# Nanobody substitutions against a Pseudoflavonifractor DUF4180 protein

The target was a DUF4180 domain-containing protein from Pseudoflavonifractor.

Target sequence: MFETVTKNGRVLALIPADRTIPDGDAALELAVSARYETDSARLVISKECFPPEFFWLSTGLAGEILQKWTNYGFRAAIFGDFSAYTEVSKSLRDFIYECNRGTAVFFVPTRQEAEERLSQV

Starting nanobody, numbered sequentially along the chain: EVQLVESGGGLVQPGGSLRLSCVGSGRDSSLRNAGWYRQAPGQEPEFLARIGSKDSTRYADSVKGRFTISRDLAKSTVYLQMDYLKPEDTAVYYCNAWRGGRGGDAWGQGTQVTVSS

Computed backbone of the complex, before any changes:
């Protein structure tokens, strides 16, 4: 169900791109399922698993989802081309910058970078 | 591919109500993760409501208490009930069927709602 990659001695759970995460409860349910199946709390996720409103910070969805994952001990790397959203939102650019300076959630351009980043924390 | 057609828009007086429908058709026309958005001229698109696969709902603060999303999976239809309409609700309303990365998003062509005296 969930594929894995081991990098730098850490197992990473690869979330299928066709999964949908519309809210915090769905985000937690998905994360728990991945951990049960793979023994990993490190999630590699395509940006396409998130609805458009995730990237509109005023909706609160990003905060809700990321807080659920962080509170329950998950780390995530979200990959994809965010330019359509970041070109029109300074707050999203700043949010992504601050997330990437931490260790819990990363936003990076490619799956390879997501795997690399997530394996180093 | 899923094709979406919105209907139910029109001209309504302030305080009035409208019910929008979004009918899905085509291959894999499930509306298990569907939403409503709107866009007024010269403005950014605005998220309004989403209904998830377990009938969970999420609303933007601007419409909470006035708008209700629902669906009938047997008819492949998602609804937006809009009550106590205000002039600032004037916009083109779009439905969205979201199926994750492999299926992409499907969007309707929009239906105009105009709230005016």
């Amino acid at each position: 169900m969930f594929e894995t990659v081991t990098k730098n001695g850490r197992v990473l759970a690869l979330i299928p791109a066709d999964r949908t995460i519309p809210d915090g409860d769905a985000a937690l349910e998905l994360a728990v399922s991945a951990r049960y199946e793979t023994d990993s709390a490190r999630l590699v996720i395509s940006k396409e698993c998130f609805p458009p409103e995730f990237f509109w910070l005023s909706t609160g969805l990003a905060g809700e989802i990321l807080q659920k994952w962080t509170n329950y001990g998950f780390r995530a790397a979200i990959f994809g081309d965010f330019s359509a959203y970041t070109e029109v939102s300074k707050s999203l650019r700043d949010f992504i910058y601050e997330c990437n300076r931490g260790t819990a959630v990363f936003f990076v351009p490619t799956r390879q970078e997501a795997e690399e980043r997530l394996s180093q924390v | 591919e899923v094709q979406l057609v919105e209907s139910g828009g029109g001209l309504v007086q302030p305080g009035g109500s409208l019910r929008l429908s979004c009918v899905g058709s085509g291959r894999d026309s499930s509306l298990r993760n569907a939403g409503w958005y709107r866009q007024a001229p010269g403005q950014e698109p605005e998220f309004l409501a989403r209904i998830g696969s377990k009938d969970s709902t999420r609303y933007a603060d601007s419409v909470k208490g006035r708008f209700t999303i629902s669906r009938d999976l047997a008819k492949s239809t998602v609804y937006l009930q809009m009550d106590y309409l205000k002039p600032e609700d004037t916009a083109v309303y779009y439905c969205n069927a979201w199926r994750g990365g492999r299926g992409g998003d499907a969007w309707g062509q929009g239906t105009q709602v105009t709230v005016s005296s």

All structures and binding effects described here were computed, not measured.

## 1. N33Y/G103N

In the starting nanobody, the first reference, CDR1 Asn33 hydrogen-bonded to target Thr20, while CDR3 Gly103 had no lasting contact. Versus the reference, N33Y/G103N was predicted to be a much weaker binder. No reliable binding mode emerged, leaving the cause unclear.

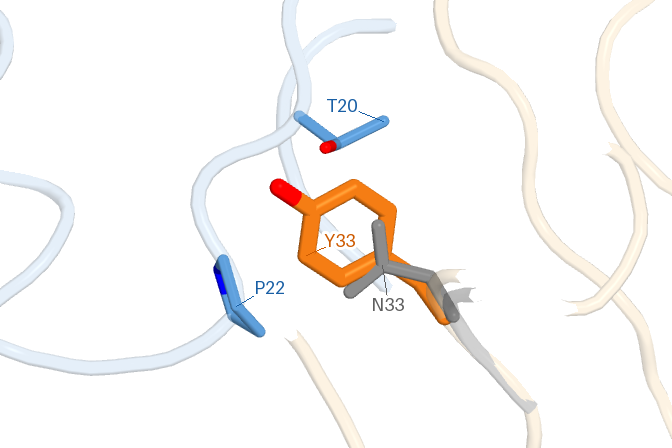
N33Y overlaid on the earlier pose near target Thr20 and Pro22, with the old side chain gray, the new one orange and target residues blue. Each close-up shows one of several predicted models, with close polar atoms joined by dashes; a bond that most other predictions lack is treated as absent in the text.

## 2. A34M/D105N

The binder's CDR1 Ala34 made no steady contact, and CDR3 Asp105 only grazed target Pro52. In the computational screen, A34M/D105N was predicted to leave binding about unchanged, and it was not kept. Met34 stayed out of the interface, while Asn105 packed against Pro52 without evident benefit.

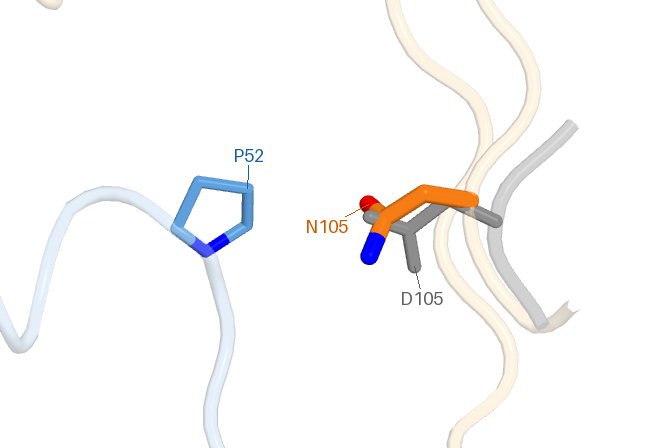
D105N beside target Pro52.

## 3. D55G/R102P

The binder's CDR2 Asp55 lacked a regular partner, and CDR3 Arg102 lay against target Asp18. The D55G/R102P variant was expected to bind more strongly and became the reference. Pro102 packed on target Glu48, binder Arg50 added packing on target Glu53, and Gly55 made no steady contact. Proline may have stiffened CDR3 in a useful shape, although neither substitution was tested alone.

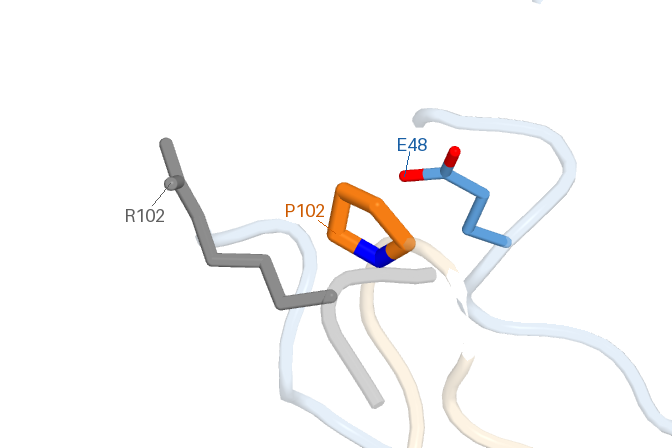
R102P near target Glu48, with the old binder overlaid on the new pose.

## 4. N33H/S56V/R58K/R99N

In CDR2, Ser56 hydrogen-bonded to target Asp23, while Arg58 bonded to the target's Thr59 backbone, packed on Leu61 and formed a salt bridge with Glu64. Binder Asn33 now just brushed target Thr20 and Pro22, as CDR3 Arg99 did Asp18 and Thr20.

Carrying these substitutions, the binder fell far below the reference in predicted binding and had no dependable pose. Valine lacks serine's hydroxyl and lysine offers fewer hydrogen bonds than arginine, so lost polar contacts may have contributed.

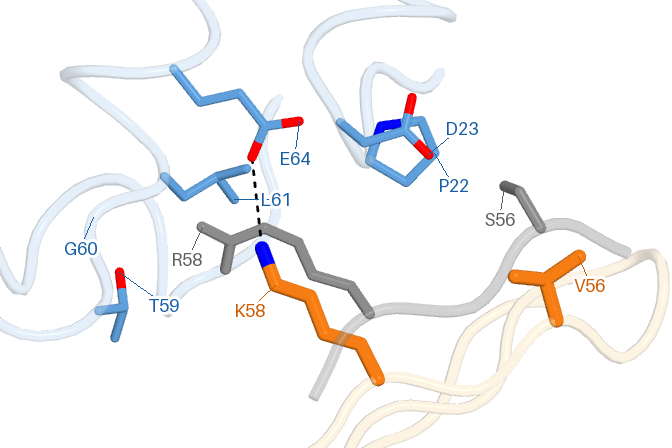
R58K and S56V with target Pro22, Asp23, Thr59, Leu61 and Glu64.

## 5. N33F

Binder Asn33 still made only glancing contact with target Thr20 and Pro22. Versus the reference, N33F was the stronger binder by prediction, and it was carried forward.

Phe33 packed against both residues, probably because a flat, nonpolar ring suits a threonine methyl and a proline ring. Binder Tyr37 and Gly101 gained hydrogen bonds to the backbones of target Glu53 and Glu48, respectively, and binder Trp98 reached target Pro52. In exchange, Tyr37 lost its packing on target Trp56, and binder Arg50 its packing on target Pro51 and Glu53.

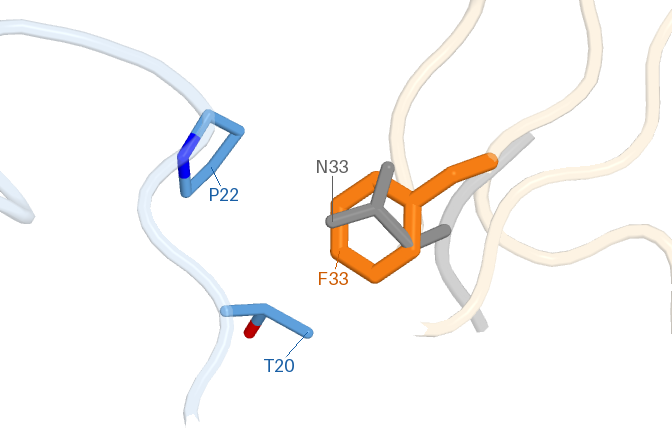
N33F beside target Thr20 and Pro22.

## 6. G100T

CDR3 Gly100 lightly touched target Ala17, Asp18, Thr20 and Glu48. The screen predicted that G100T would weaken binding sharply, and no convincing pose was found. A branched side chain may not fit so near the target, or the loop may need backbone angles that favor glycine.

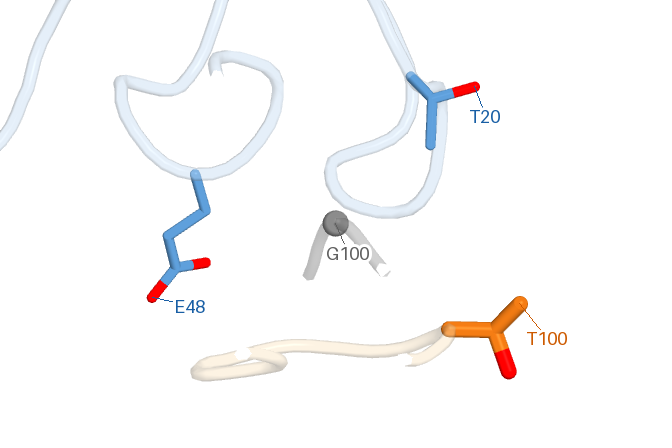
G100T overlaid on the earlier pose near target Thr20 and Glu48.

## 7. P102S

Binder Pro102 rested against target Glu48. It seemed from the modelling that P102S bound much less strongly than the reference. Ser102 hardly reached Glu48, and a regained hydrogen bond from binder Arg58 to the target's Thr59 backbone did not compensate. The proline ring probably supplied both packing and loop rigidity.

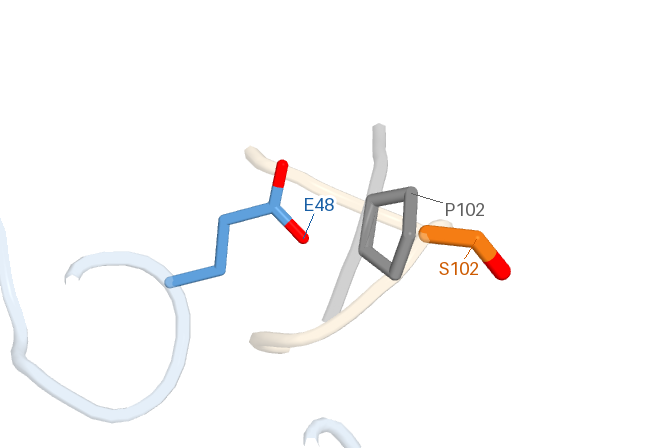
P102S beside target Glu48.

## 8. F33S/R50K/R99Y/G100E

Binder Phe33 covered target Thr20 and Pro22, CDR2 Arg50 formed a salt bridge with target Glu53, and binder Arg99 and Gly100 skimmed the target around Asp18 and Thr20. This variant badly underperformed the reference in predicted binding, with no trustworthy pose. Losing the ring and putting glutamate near acidic target Asp18 and Glu48 were both plausible causes.

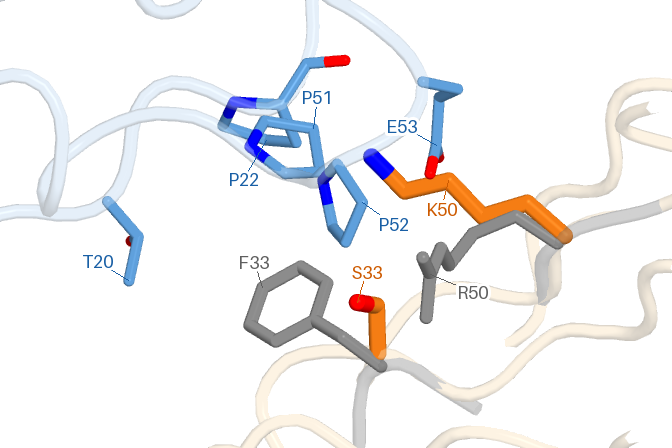
R50K and F33S overlaid on the earlier pose near target Thr20, Pro22, Pro51 and Glu53.

## 9. F33Y/N96F/G101K/D105S

Binder Phe33 packed on target Thr20 and Pro22, and the Gly101 backbone hydrogen-bonded to the backbones of target Ala17 and Glu48. CDR3 Asn96 and Asp105 grazed target Pro52. Versus the reference, this variant was computed to be far weaker.

Tyr33 moved to target Pro51 and Glu53, hydrogen-bonding to the latter, and Lys101 lost the backbone pairing. Phe96 packed on target Pro52 and Trp56, Ser105 bonded to target Glu48, and the framework reached target Val88 and Ser89. However, binder Tyr37 lost its hydrogen bonds to Glu53, and binder Arg58 its salt bridge with target Glu64. The new contacts apparently could not replace the old ones.

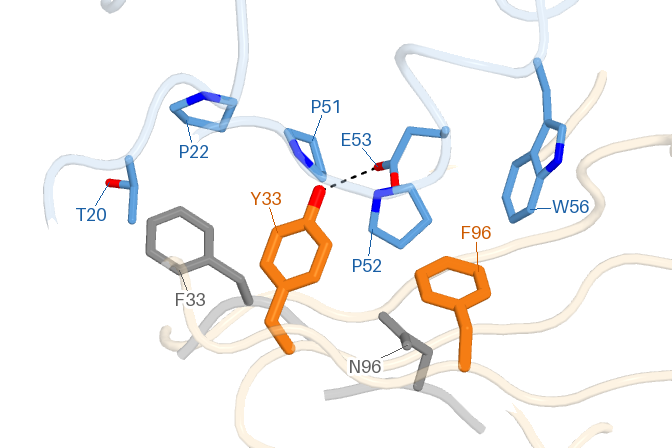
F33Y and N96F with target Thr20, Pro22, Pro51, Pro52, Glu53 and Trp56.

## 10. F33D/R58S/R99N/G101W

Binder Phe33 lay on target Thr20 and Pro22, Arg58 paired with target Glu64, and Gly101 bonded to the target backbone, while Arg99 was peripheral. The screen predicted a large loss of binding, without a credible pose. Removing the ring and salt bridge while crowding CDR3 could have hurt in several ways.

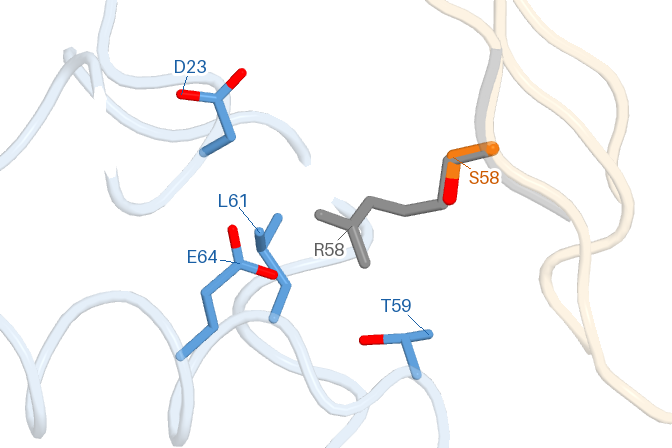
R58S overlaid on the earlier pose near target Asp23, Thr59, Leu61 and Glu64.

## 11. R58G/G100I/P102L/D105N

Binder Arg58 held target Glu64 and Pro102 packed on target Glu48, while Gly100 and Asp105 touched the target only lightly. This variant appeared, computationally, to bind far less strongly than the reference, and its pose was unresolved. That fit the earlier losses on replacing Gly100 or Pro102 alone, with the missing salt bridge perhaps adding to them.

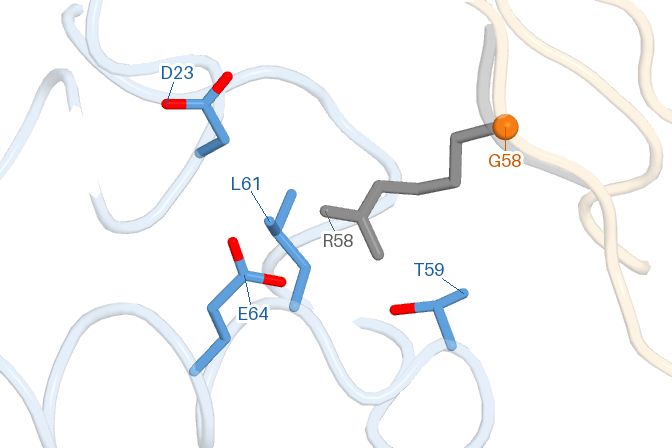
R58G overlaid on the earlier pose near target Asp23, Thr59, Leu61 and Glu64.

## 12. R32D/D105N

CDR1 Arg32 had no stable contact, and binder Asp105 brushed target Pro52. With R32D/D105N, the binder outperformed the reference in predicted binding and replaced it. Asn105 packed on Pro52, while Asp32 stayed out of contact. The same packing had brought no gain in variant 2, so Asp32 or the changed background may have mattered.

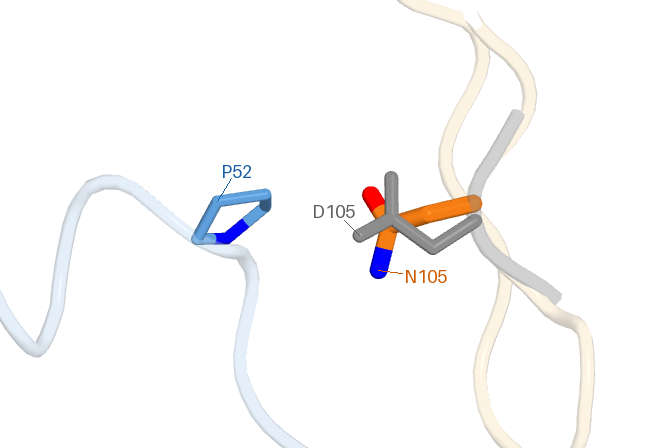
D105N next to target Pro52.

## 13. S29I/T57L

Neither CDR1 Ser29 nor CDR2 Thr57 engaged the target steadily. Versus the reference, S29I/T57L was predicted to be about equally good, and it was not retained. Both larger side chains remained outside the interface, which probably explained the tolerance.

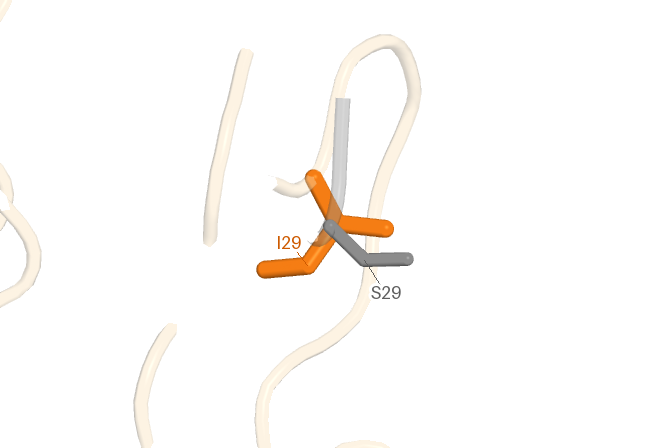
S29I, with no target residue close enough to draw.

## 14. S29I

Binder Ser29, which lacked a target partner, was next replaced alone. The screen predicted essentially unchanged binding, so the reference stood. Ile29 also found no partner, suggesting that T57L had not been masking an effect.

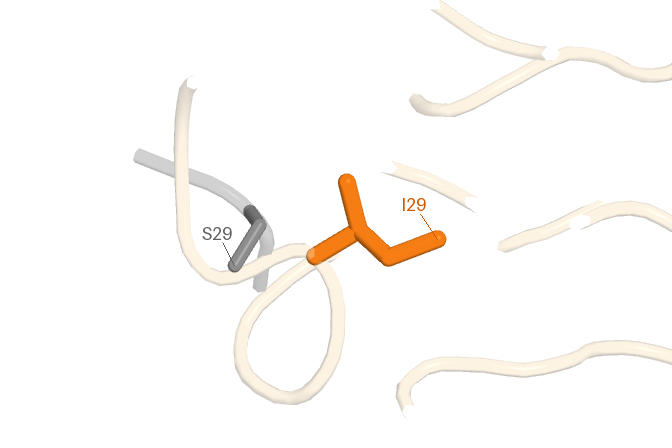
S29I alone, with no target residue nearby.

## 15. S29I/A34M/T57L/G103N

None of the binder's Ser29, Ala34, Thr57 or Gly103 made a persistent contact. In the models, this variant seemed to bind more strongly, and it became the reference.

The new residues made no steady contacts either, but binder Glu44 gained packing on target Trp56, as did binder Arg58 on target Leu61. The benefit was presumably indirect and could not be assigned to one substitution. Asn103 was tolerated here, which cast suspicion on Tyr33 in variant 1.

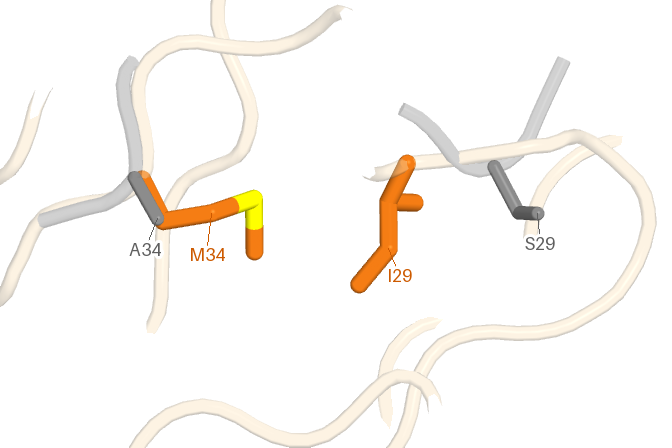
S29I and A34M, with no target residue in drawing range.

## 16. F33T/R58H

Binder Phe33 packed on target Thr20 and Pro22, while Arg58 engaged the target's Thr59 backbone, Leu61 and Glu64. Carrying F33T/R58H, the binder was predicted to fall well short of the reference and gave no reliable pose. Threonine offers less packing surface, and histidine is shorter than arginine and mostly neutral, so both sites may have suffered.

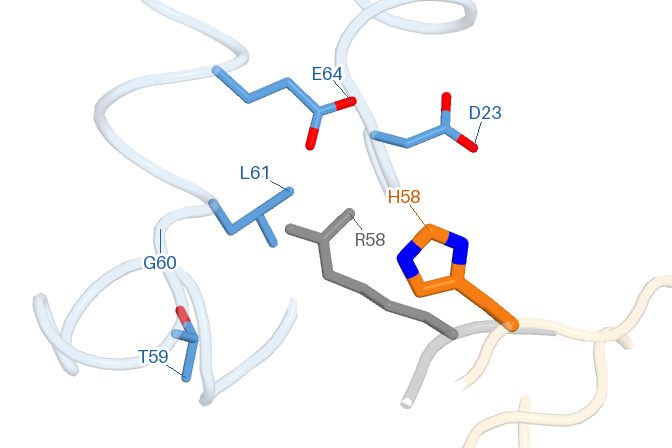
R58H near target Asp23, Thr59, Gly60, Leu61 and Glu64.

## 17. R58K/N105V

Binder Arg58 contacted target Thr59, Leu61 and Glu64, and Asn105 packed on target Pro52. Versus the reference, R58K/N105V was expected to be much weaker.

Lys58 kept only the Glu64 salt bridge, and Val105 scarcely touched Pro52. Elsewhere, the binder lost a hydrogen bond to the target's Glu53 backbone and packing on Thr59, traded one Trp56 contact for another, and gained a bond to the Pro22 backbone. Positive charge alone may not suffice at position 58, though N105V could share the blame.

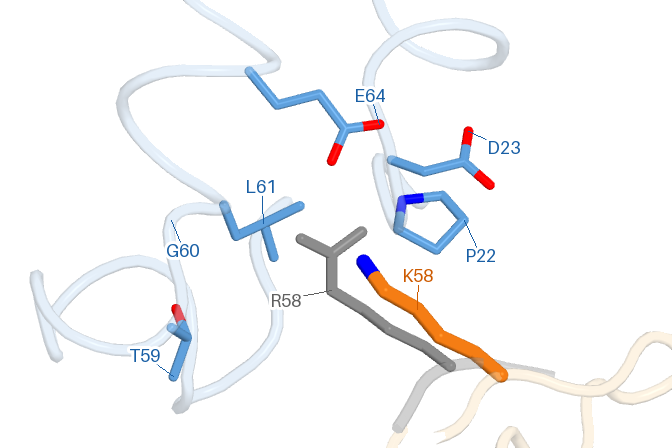
R58K near target Pro22, Asp23, Thr59, Leu61 and Glu64.

## What the predictions favored

Variant 15 was the best overall, with a confidently modelled interface and far better predicted binding than the start. It carried S29I/R32D/N33F/A34M/D55G/T57L/R102P/G103N/D105N.

Final sequence: EVQLVESGGGLVQPGGSLRLSCVGSGRDISLDFMGWYRQAPGQEPEFLARIGSKGSLRYADSVKGRFTISRDLAKSTVYLQMDYLKPEDTAVYYCNAWRGGPNGNAWGQGTQVTVSS

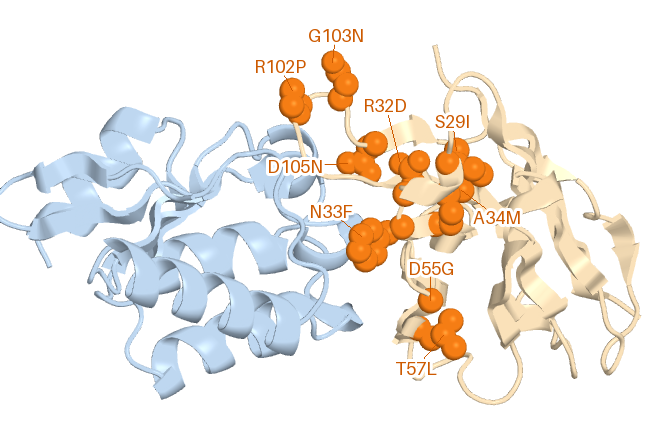
The final complex, with the target pale blue, the binder pale orange and side chains differing from the start as orange spheres.

The predictions favored nonpolar rings against the target's proline-rich surface: binder Phe33 on Thr20 and Pro22, and binder Trp98 across those residues and Phe50 through Pro52. Binder Asn105 and Trp107 also covered Pro52. In CDR3, the models preferred Gly100 and Pro102 flanking Gly101, whose backbone paired with target Ala17 and Glu48.

Target Glu53 was met by binder Tyr37, Phe47 and Arg50, target Trp56 by binder Glu44 and Pro45, and target Thr59, Leu61 and Glu64 by binder Arg58. The predictions argued most directly against threonine at binder position 100 and serine at 102. Replacing Phe33, Arg50, Arg58 or Gly101 also fared poorly, though only ever alongside other substitutions.